The target is the transcriptional regulator MntR from Caldisericota.

Target sequence: MQYTKSIEDYLEAIFVVREQKGYVRVKDIADLLNVKLPSVTEIIKKMQESGLIEHTPYGEIKLTEIGENVGRNVWQKHKALYEFLKDYLKVDDDTAFKEACLIEHSVSQDTIEKLKEFLKNLEEK

Starting antibody Fv, with heavy (H:) and light (L:) chains each numbered sequentially: VH: QVQLVQSGAEVKKPGASVKVSCKASGYDFKLYNINWMRQAPGQGLEWMGWIHAKSGILKYADKFQGRVTFTLDTSISTAYMELSRLRSDDTAVYYCARNQLKIEYPDYWGQGTLVTVSS VL: DVVMTQSPLSLPVTLGQPASISCRSSQSLVDSVGDNELHWYLQKPGQSPQLLIYKASNRFSGVPDRFSGSGSGTDFTLKISRVEAEDVGVYYCMQTLYPSYTFGQGTKLEIK

A model of the two together, with the target as the first chain:
Amino acid sequence: MQYTKSIEDYLEAIFVVREQKGYVRVKDIADLLNVKLPSVTEIIKKMQESGLIEHTPYGEIKLTEIGENVGRNVWQKHKALYEFLKDYLKVDDDTAFKEACLIEHSVSQDTIEKLKEFLKNLEEK
Amino acid sequence: QVQLVQSGAEVKKPGASVKVSCKASGYDFKLYNINWMRQAPGQGLEWMGWIHAKSGILKYADKFQGRVTFTLDTSISTAYMELSRLRSDDTAVYYCARNQLKIEYPDYWGQGTLVTVSS
Amino acid sequence: DVVMTQSPLSLPVTLGQPASISCRSSQSLVDSVGDNELHWYLQKPGQSPQLLIYKASNRFSGVPDRFSGSGSGTDFTLKISRVEAEDVGVYYCMQTLYPSYTFGQGTKLEIK
Repeated sequence: MQYTKSIEDYLEAIFVVREQKGYVRVKDIADLLNVKLPSVTEIIKKMQESGLIEHTPYGEIKLTEIGENVGRNVWQKHKALYEFLKDYLKVDDDTAFKEACLIEHSVSQDTIEKLKEFLKNLEEK
Repeated sequence: QVQLVQSGAEVKKPGASVKVSCKASGYDFKLYNINWMRQAPGQGLEWMGWIHAKSGILKYADKFQGRVTFTLDTSISTAYMELSRLRSDDTAVYYCARNQLKIEYPDYWGQGTLVTVSS
Repeated sequence: DVVMTQSPLSLPVTLGQPASISCRSSQSLVDSVGDNELHWYLQKPGQSPQLLIYKASNRFSGVPDRFSGSGSGTDFTLKISRVEAEDVGVYYCMQTLYPSYTFGQGTKLEIK
């Protein structure tokens, strides 16, 4: 199932924050994405209703299995695209980050896997 | 060009606190974490934690929990590390280094700040 | 904490000869997307550390191609195909999968 850019950005942010600090609160996501709390609260409700997250008021946000897979996959795409743009194409760091954030929503997992294999083969030559 | 410039060396007595600054330039400060590491004389590197420059999301290494505080002044692209209740074994060179939030390895490091704790 | 163990801790090398440094972790460093979160740094005398290799095998920008990294899971290797005088310093491996992040003890490379 394909999700919107906005939903993917939220799920990626939740996944990244959890991996880095061990728990996720609504404020963390609002701060990270530079979005106002009411907007975050609204989309958190929609994501919960769609089975992507679990959240209790004033509690932490937890990813469901489906939400975790989406967030992890978007993050994998970001890392691969950023590495390619920055280290292989020599795009400046800020541009590589911003473009990776945009492109990651528009490429298939298969394309990313093929890109990673291509880059691995370049290193082995 | 990415640059992290740290405050100068400090000499402190046991029980005092020290605050080291790390001023960033050449990149969008708010898109990155600032890590803090230290290196005691003749010893290896030790990670102290990180803080995300825009959001203030942070993680302290367990060893330093309760003694270290990371703060930010985003208006001047500067991160701060304060270590309290100093002991002689806190004598070290303290480093800041950045990483992008989604990219987990520090890439550029500051020049280091020697903090000496002696009576 | 994840324990990072380097060997050797002291590495005297003749100029122009190869060098190899091992790093082993107490836990697998493969993240949830299949990347090894193991990185190599060089600290030249009197300088701050500089990134050489990220995610086990990727050379950071500006790093000469005589440096290469390999390995996966718990066992990693940094190789220098032909040591130059400017390669003198202490080499560290670092893991960034599990906070608290940890470094190896360091390997001091010296010219014989």

Every structure and binding outcome here is a computational prediction, and none comes from an experiment.

Problem: The first trial makes L:S61D in CDR-L2 of the starting design. How does an aspartate here affect predicted binding?

Solution: The modelled interaction is essentially unchanged. Serine only grazes target K90, whereas aspartate forms a salt bridge with it. An exposed charge pair may gain little over each partner's interactions with water. The starting design remains the parent sequence, the best so far and the basis of the next trial.

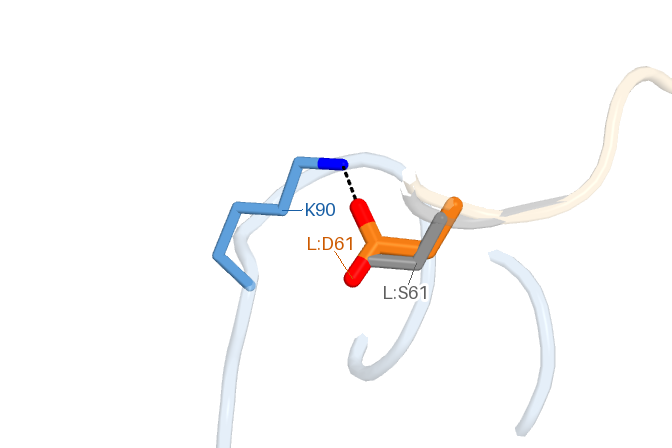
L:S61D beside target K90, with the old side chain gray, the new one orange and the target residue blue. Only one of the repeated predictions is pictured each time, with dashes for its possible hydrogen bonds; a bond that most other predictions lack is treated as absent in the text.

Problem: What follows from L:F60Y, one position earlier in CDR-L2?

Solution: Predicted binding stays level. Phenylalanine hardly reaches target K86, and tyrosine's added hydroxyl makes a hydrogen bond to it. That bond may simply replace one to water, and the substitution is not kept.

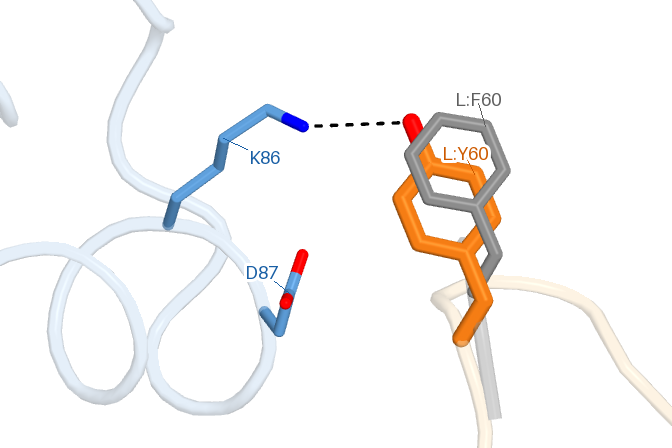
L:F60Y with target K86 and D87.

Problem: In CDR-L3, L:L97R exchanges a hydrophobic side chain for a positive one. What is the effect?

Solution: The variant is predicted to bind more tightly and becomes the parent sequence. Leucine has no lasting contact with the target, while the longer arginine just reaches E19. Attraction between the opposite charges is a plausible cause, although the direct contact is marginal.

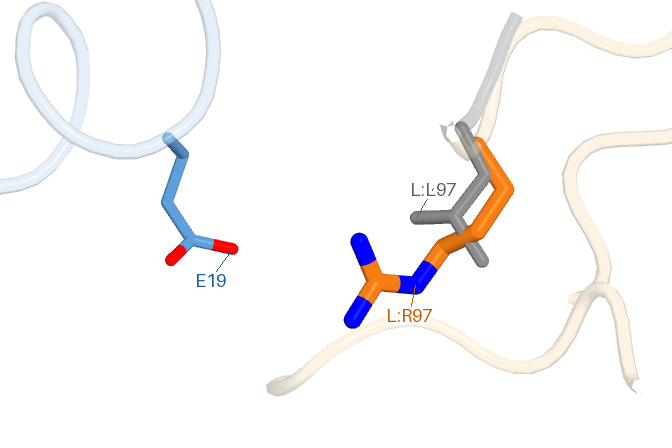
L:L97R with target E19.

Problem: How does the design respond to H:L101W in CDR-H3?

Solution: The modelled interaction gets stronger, and H:W101 is carried forward. Leucine lies against target V16 and L32, with a backbone hydrogen bond to Q20. Tryptophan keeps these contacts and adds A13 and F97, suggesting that its broad ring fills this hydrophobic patch more completely. Next door, H:K102 shifts its packing from target W75 to F97.

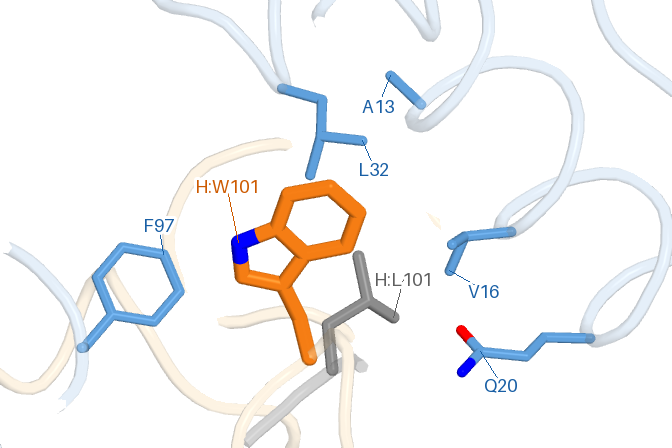
H:L101W with target A13, V16, Q20, L32 and F97.

Problem: What happens when L:P99N replaces a proline in CDR-L3?

Solution: There is no appreciable change in predicted binding, so proline stays. It brushes target Q20, and asparagine brushes E19 and K21 as well, but neither engages them firmly. A salt bridge also appears between H:E104 and target K79, without evident benefit.

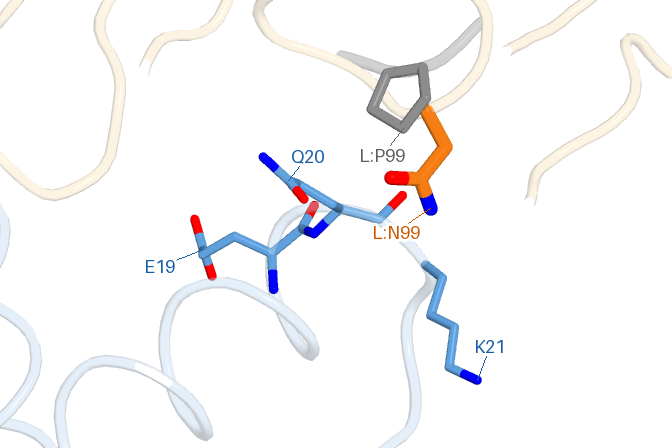
L:P99N with target E19, Q20 and K21.

Problem: H:E104F puts an aromatic ring in place of an acid in CDR-H3. How does it fare?

Solution: Tighter binding is predicted, and the substitution joins the parent sequence. Glutamate rests against target W75, whereas phenylalanine contacts V16, E19 and Q20 too. The valine and tryptophan offer a nonpolar surface that probably suits a ring better than a carboxylate. Elsewhere, H:D28 gains a salt bridge to target K98, while H:W101 loses its backbone hydrogen bond to Q20.

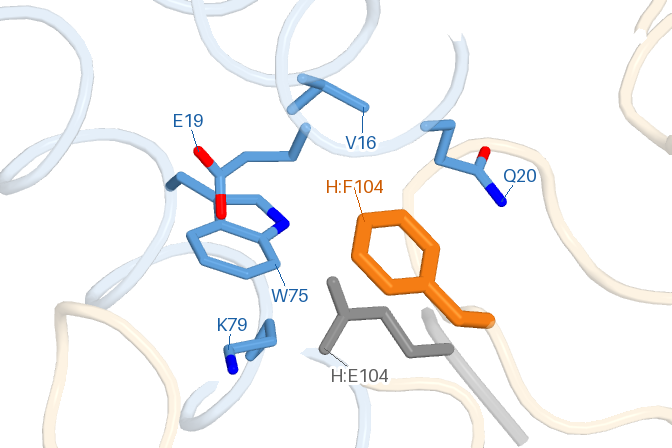
H:E104F with target V16, E19, Q20, W75 and K79.

Problem: Does H:Y27P, in CDR-H1, alter the prediction?

Solution: The modelled strength holds steady. Tyrosine skims target D94, and proline sits more closely against it, while H:D28 and H:L31 gain packing against K98. The loss of a hydrogen bond from H:Q100 to target H78 may offset these additions. Tyrosine is retained.

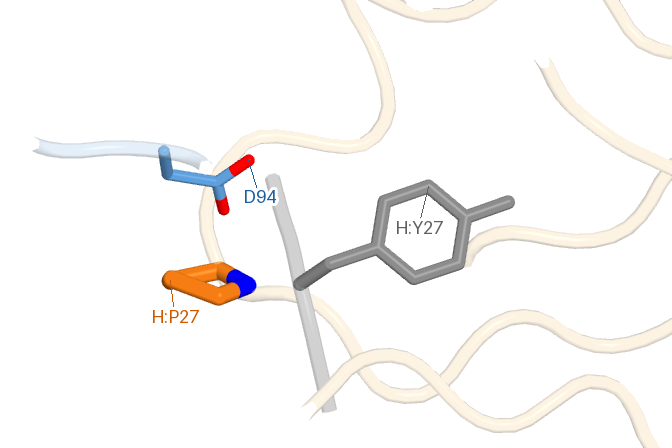
H:Y27P with target D94.

Problem: What does H:Q100W do in CDR-H3?

Solution: This variant is predicted to bind much more weakly and is set aside. Glutamine hydrogen-bonds to target H78 and lies against F97. Tryptophan touches both but loses the hydrogen bond, and H:K102 loses its contact with F97. A bulky, rigid ring may fit poorly where a flexible polar side chain is accommodated.

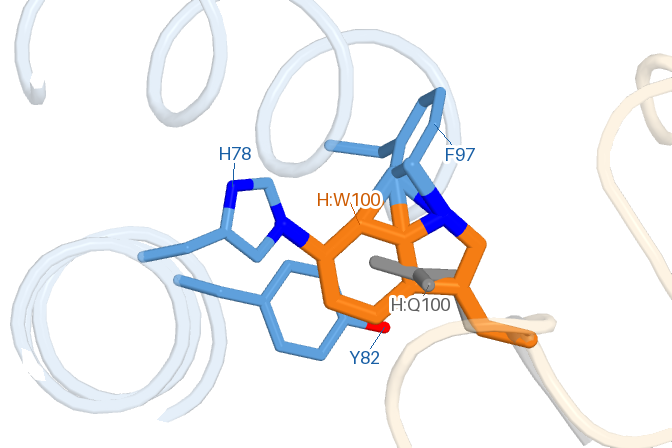
H:Q100W with target H78, Y82 and F97.

Problem: In CDR-H1, H:Y32L swaps an aromatic side chain for a smaller aliphatic one. What results?

Solution: Predicted affinity is about the same, and the parent sequence stands. Tyrosine makes only glancing contact with target Y82, D93 and D94, so little is lost when leucine makes no stable contact. Hydrogen bonds elsewhere are traded, perhaps evenly: H:Q100 switches from target H78 to D93, and H:N33 replaces L:Y101 as a partner of Q20.

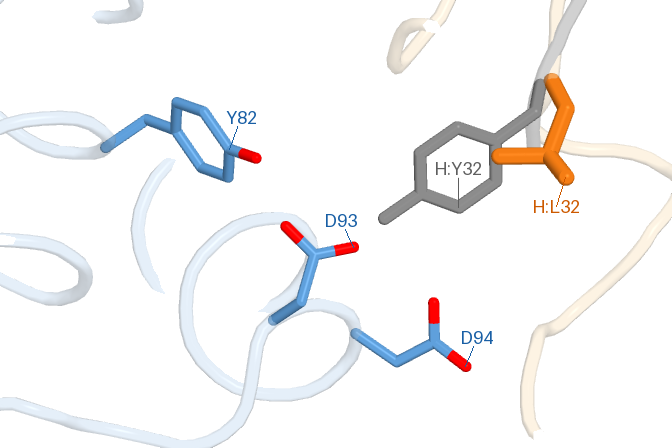
H:Y32L with target Y82, D93 and D94.

Problem: H:Q100K/L:V33S changes CDR-H3 and CDR-L1 together. How does the pair compare with the parent sequence?

Solution: The modelled interaction gets stronger, and both substitutions are kept. Lysine gives up glutamine's hydrogen bond to target H78 but retains F97, hydrogen-bonds to Y82 and forms salt bridges with D93 and D94. Its hydrocarbon stem and charged tip seem suited to an aromatic surface beside two acids. Serine keeps valine's contacts with W75 and Q76, drops R72 and hydrogen-bonds to K79, which loses its salt bridge with L:E37. This trial alone cannot divide the credit.

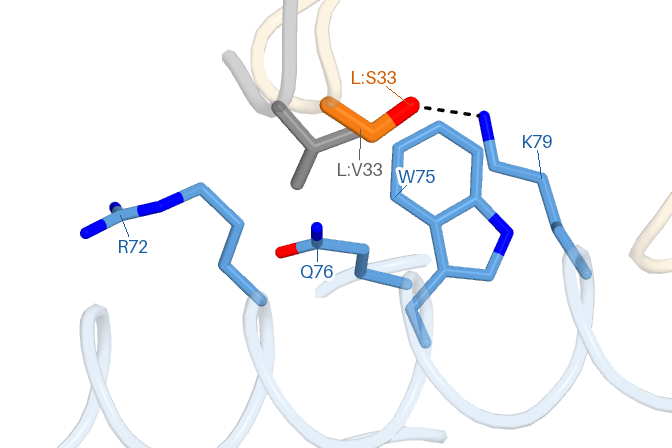
L:V33S with target R72, W75, Q76 and K79.

Problem: What is the outcome of H:N33L/H:K100A, in CDR-H1 and CDR-H3?

Solution: Weaker binding is predicted, so neither is adopted. Position H:33 scarcely meets target Q20 as either asparagine or leucine. Alanine at H:100 still touches F97 but loses the salt bridges to D93 and D94 and the hydrogen bond to Y82. Those losses are the likelier cause, though the two substitutions are not separated here.

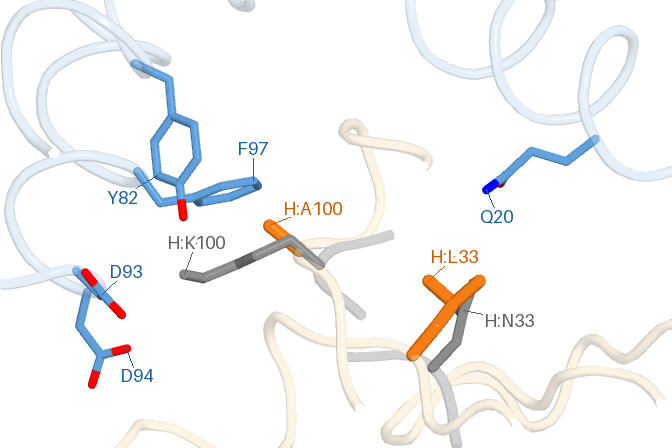
H:N33L/H:K100A with target Q20, Y82, D93, D94 and F97.

Problem: How does H:S55N/L:S33D, spanning CDR-H2 and CDR-L1, perform?

Solution: The modelled interaction gets weaker, and both serines stay. Asparagine at H:55 meets target D31 just as serine does. Aspartate at L:33 turns the hydrogen bond with K79 into a salt bridge but loses W75. In addition, H:I103 loses contact with K79, and H:K100 no longer hydrogen-bonds to Y82. With L:D31 and L:D35 nearby, another acid may crowd the loop with negative charge, but either substitution could be responsible.

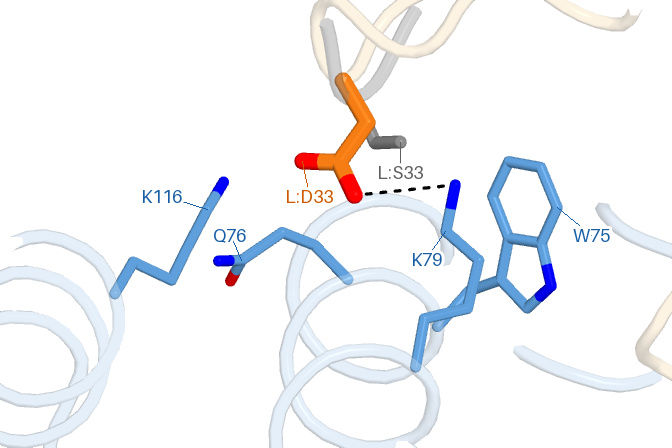
L:S33D with target W75, Q76, K79 and K116.

Problem: H:L31F/L:D35G enlarges a CDR-H1 side chain and removes one in CDR-L1. What is expected?

Solution: The pair is predicted to bind far more weakly and is not retained. Leucine at H:31 nestles against target D94, F97 and K98, of which phenylalanine keeps only F97, and the salt bridge from H:D28 to K98 disappears. Glycine removes the salt bridge from L:D35 to target K79, which now lies close to the similarly charged L:K55. Poorer packing and charge repulsion may both contribute.

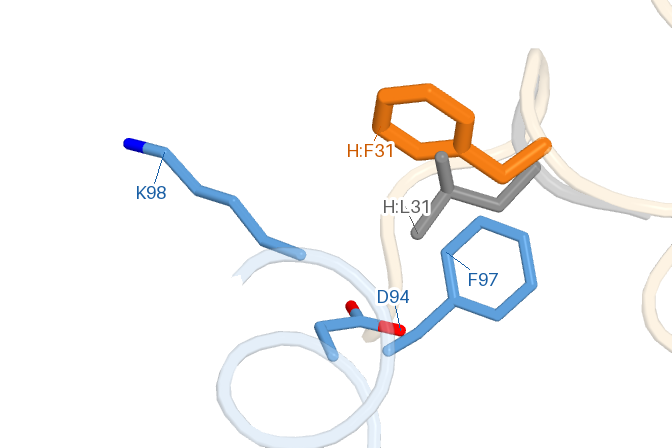
H:L31F with target D94, F97 and K98.

Problem: What does the single CDR-H3 substitution H:K100N do?

Solution: Predicted binding weakens, and lysine stays. Asparagine keeps the contact with target F97 but makes none of lysine's bonds to Y82, D93 or D94. Because nothing else is substituted, this trial supports a contribution from H:K100 itself. Polarity alone seems insufficient to match lysine's reach and positive charge.

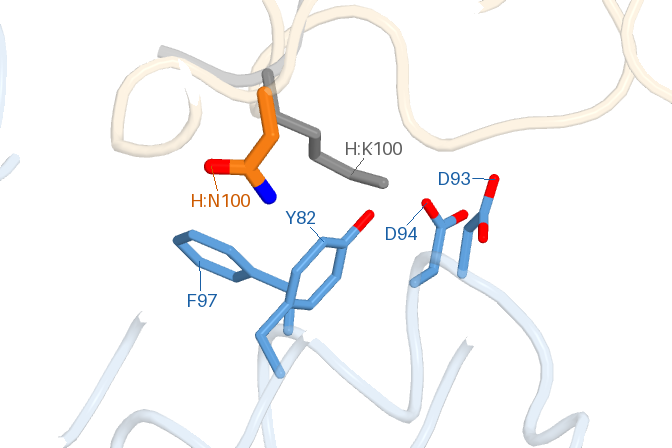
H:K100N with target Y82, D93, D94 and F97.

Problem: How does H:Y27H in CDR-H1 compare with the parent sequence?

Solution: The two are about equal in modelled strength, and tyrosine remains. Both rings make only faint contact with target D94. Together with the proline trial, this suggests that the interface depends little on this side chain.

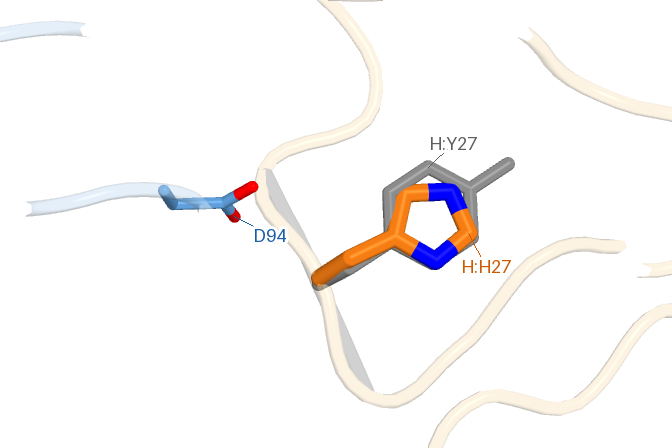
H:Y27H with target D94.

Problem: What comes of H:S55M/H:F104V, in CDR-H2 and CDR-H3?

Solution: The modelled interaction gets much weaker, so the parent sequence is unchanged. Methionine, like serine, lies against target D31. Valine keeps Q20 but loses phenylalanine's contacts with V16 and W75, probably because it is too short to span them. That reading agrees with the H:E104F result, although a cost from methionine cannot be excluded.

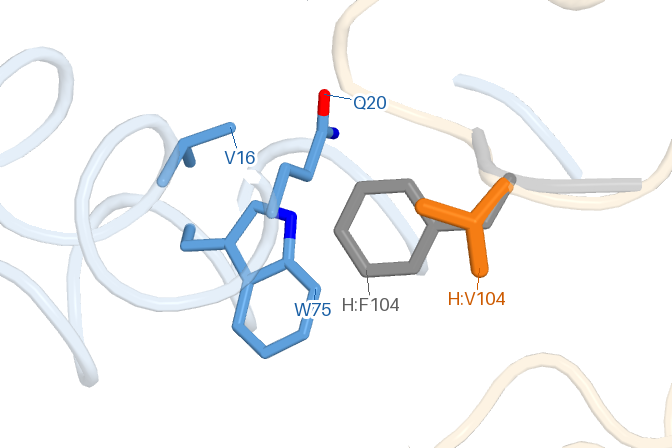
H:F104V with target V16, Q20 and W75.

Problem: H:L58M exchanges one hydrophobic residue for another in CDR-H2. What is the effect?

Solution: Predicted binding is much as before. Leucine and methionine each come only to the fringe of target K21, and no contacts are gained or lost elsewhere. Leucine is kept.

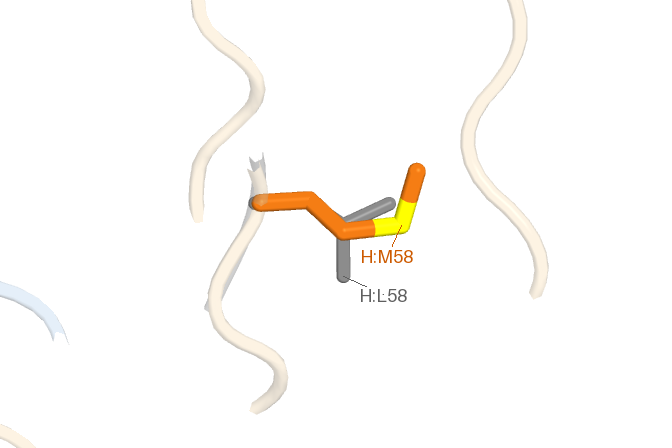
H:L58M, with no target residue near enough to be drawn.

The best design overall carries H:Q100K/H:L101W/H:E104F/L:V33S/L:L97R. It is predicted to bind far more tightly than the starting design, and its interface is modelled with confidence.

Its sequence is: VH: QVQLVQSGAEVKKPGASVKVSCKASGYDFKLYNINWMRQAPGQGLEWMGWIHAKSGILKYADKFQGRVTFTLDTSISTAYMELSRLRSDDTAVYYCARNKWKIFYPDYWGQGTLVTVSS VL: DVVMTQSPLSLPVTLGQPASISCRSSQSLVDSSGDNELHWYLQKPGQSPQLLIYKASNRFSGVPDRFSGSGSGTDFTLKISRVEAEDVGVYYCMQTRYPSYTFGQGTKLEIK

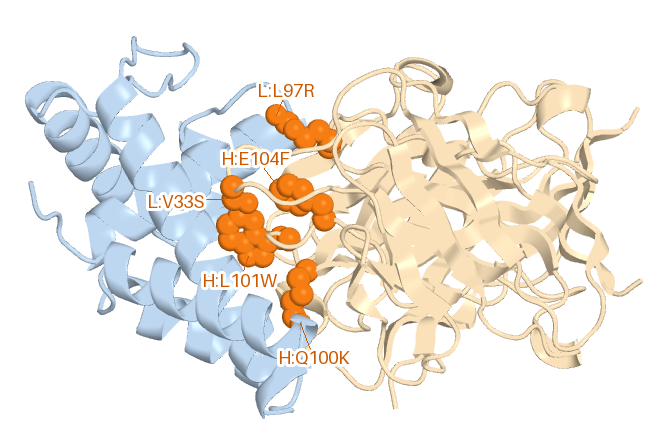
The whole final complex, with the target pale blue, the binder pale orange and side chains that differ from the start as orange spheres.

Against MntR, the predictions favor an interface centred on CDR-H3. They prefer large aromatic side chains at two positions: tryptophan at H:101 for target A13, V16, L32 and F97, and phenylalanine at H:104 for V16, Q20 and W75. At H:100 they favor a long, flexible, positive side chain that reaches Y82, D93 and D94. H:K102 pairs with target E12 and E104, and H:R98 with D93, though neither is varied in these trials.

Around this core, the favored design has arginine at L:97, which forms a salt bridge with target E19 in the final model. It also keeps leucine at H:31 against D94, F97 and K98, and surrounds target K79 with L:D31, L:D35 and a neutral serine at L:33. The evidence for H:31, L:33 and L:35 comes only from paired substitutions.

The predictions argue against tryptophan or a short neutral residue at H:100. Less directly, they discourage shrinking H:104, enlarging H:31 or H:55, removing the acid at L:35 or adding one at L:33. Extra polar bonds from L:60 and L:61, and substitutions at residues that merely graze the target, mostly leave predicted binding where it is.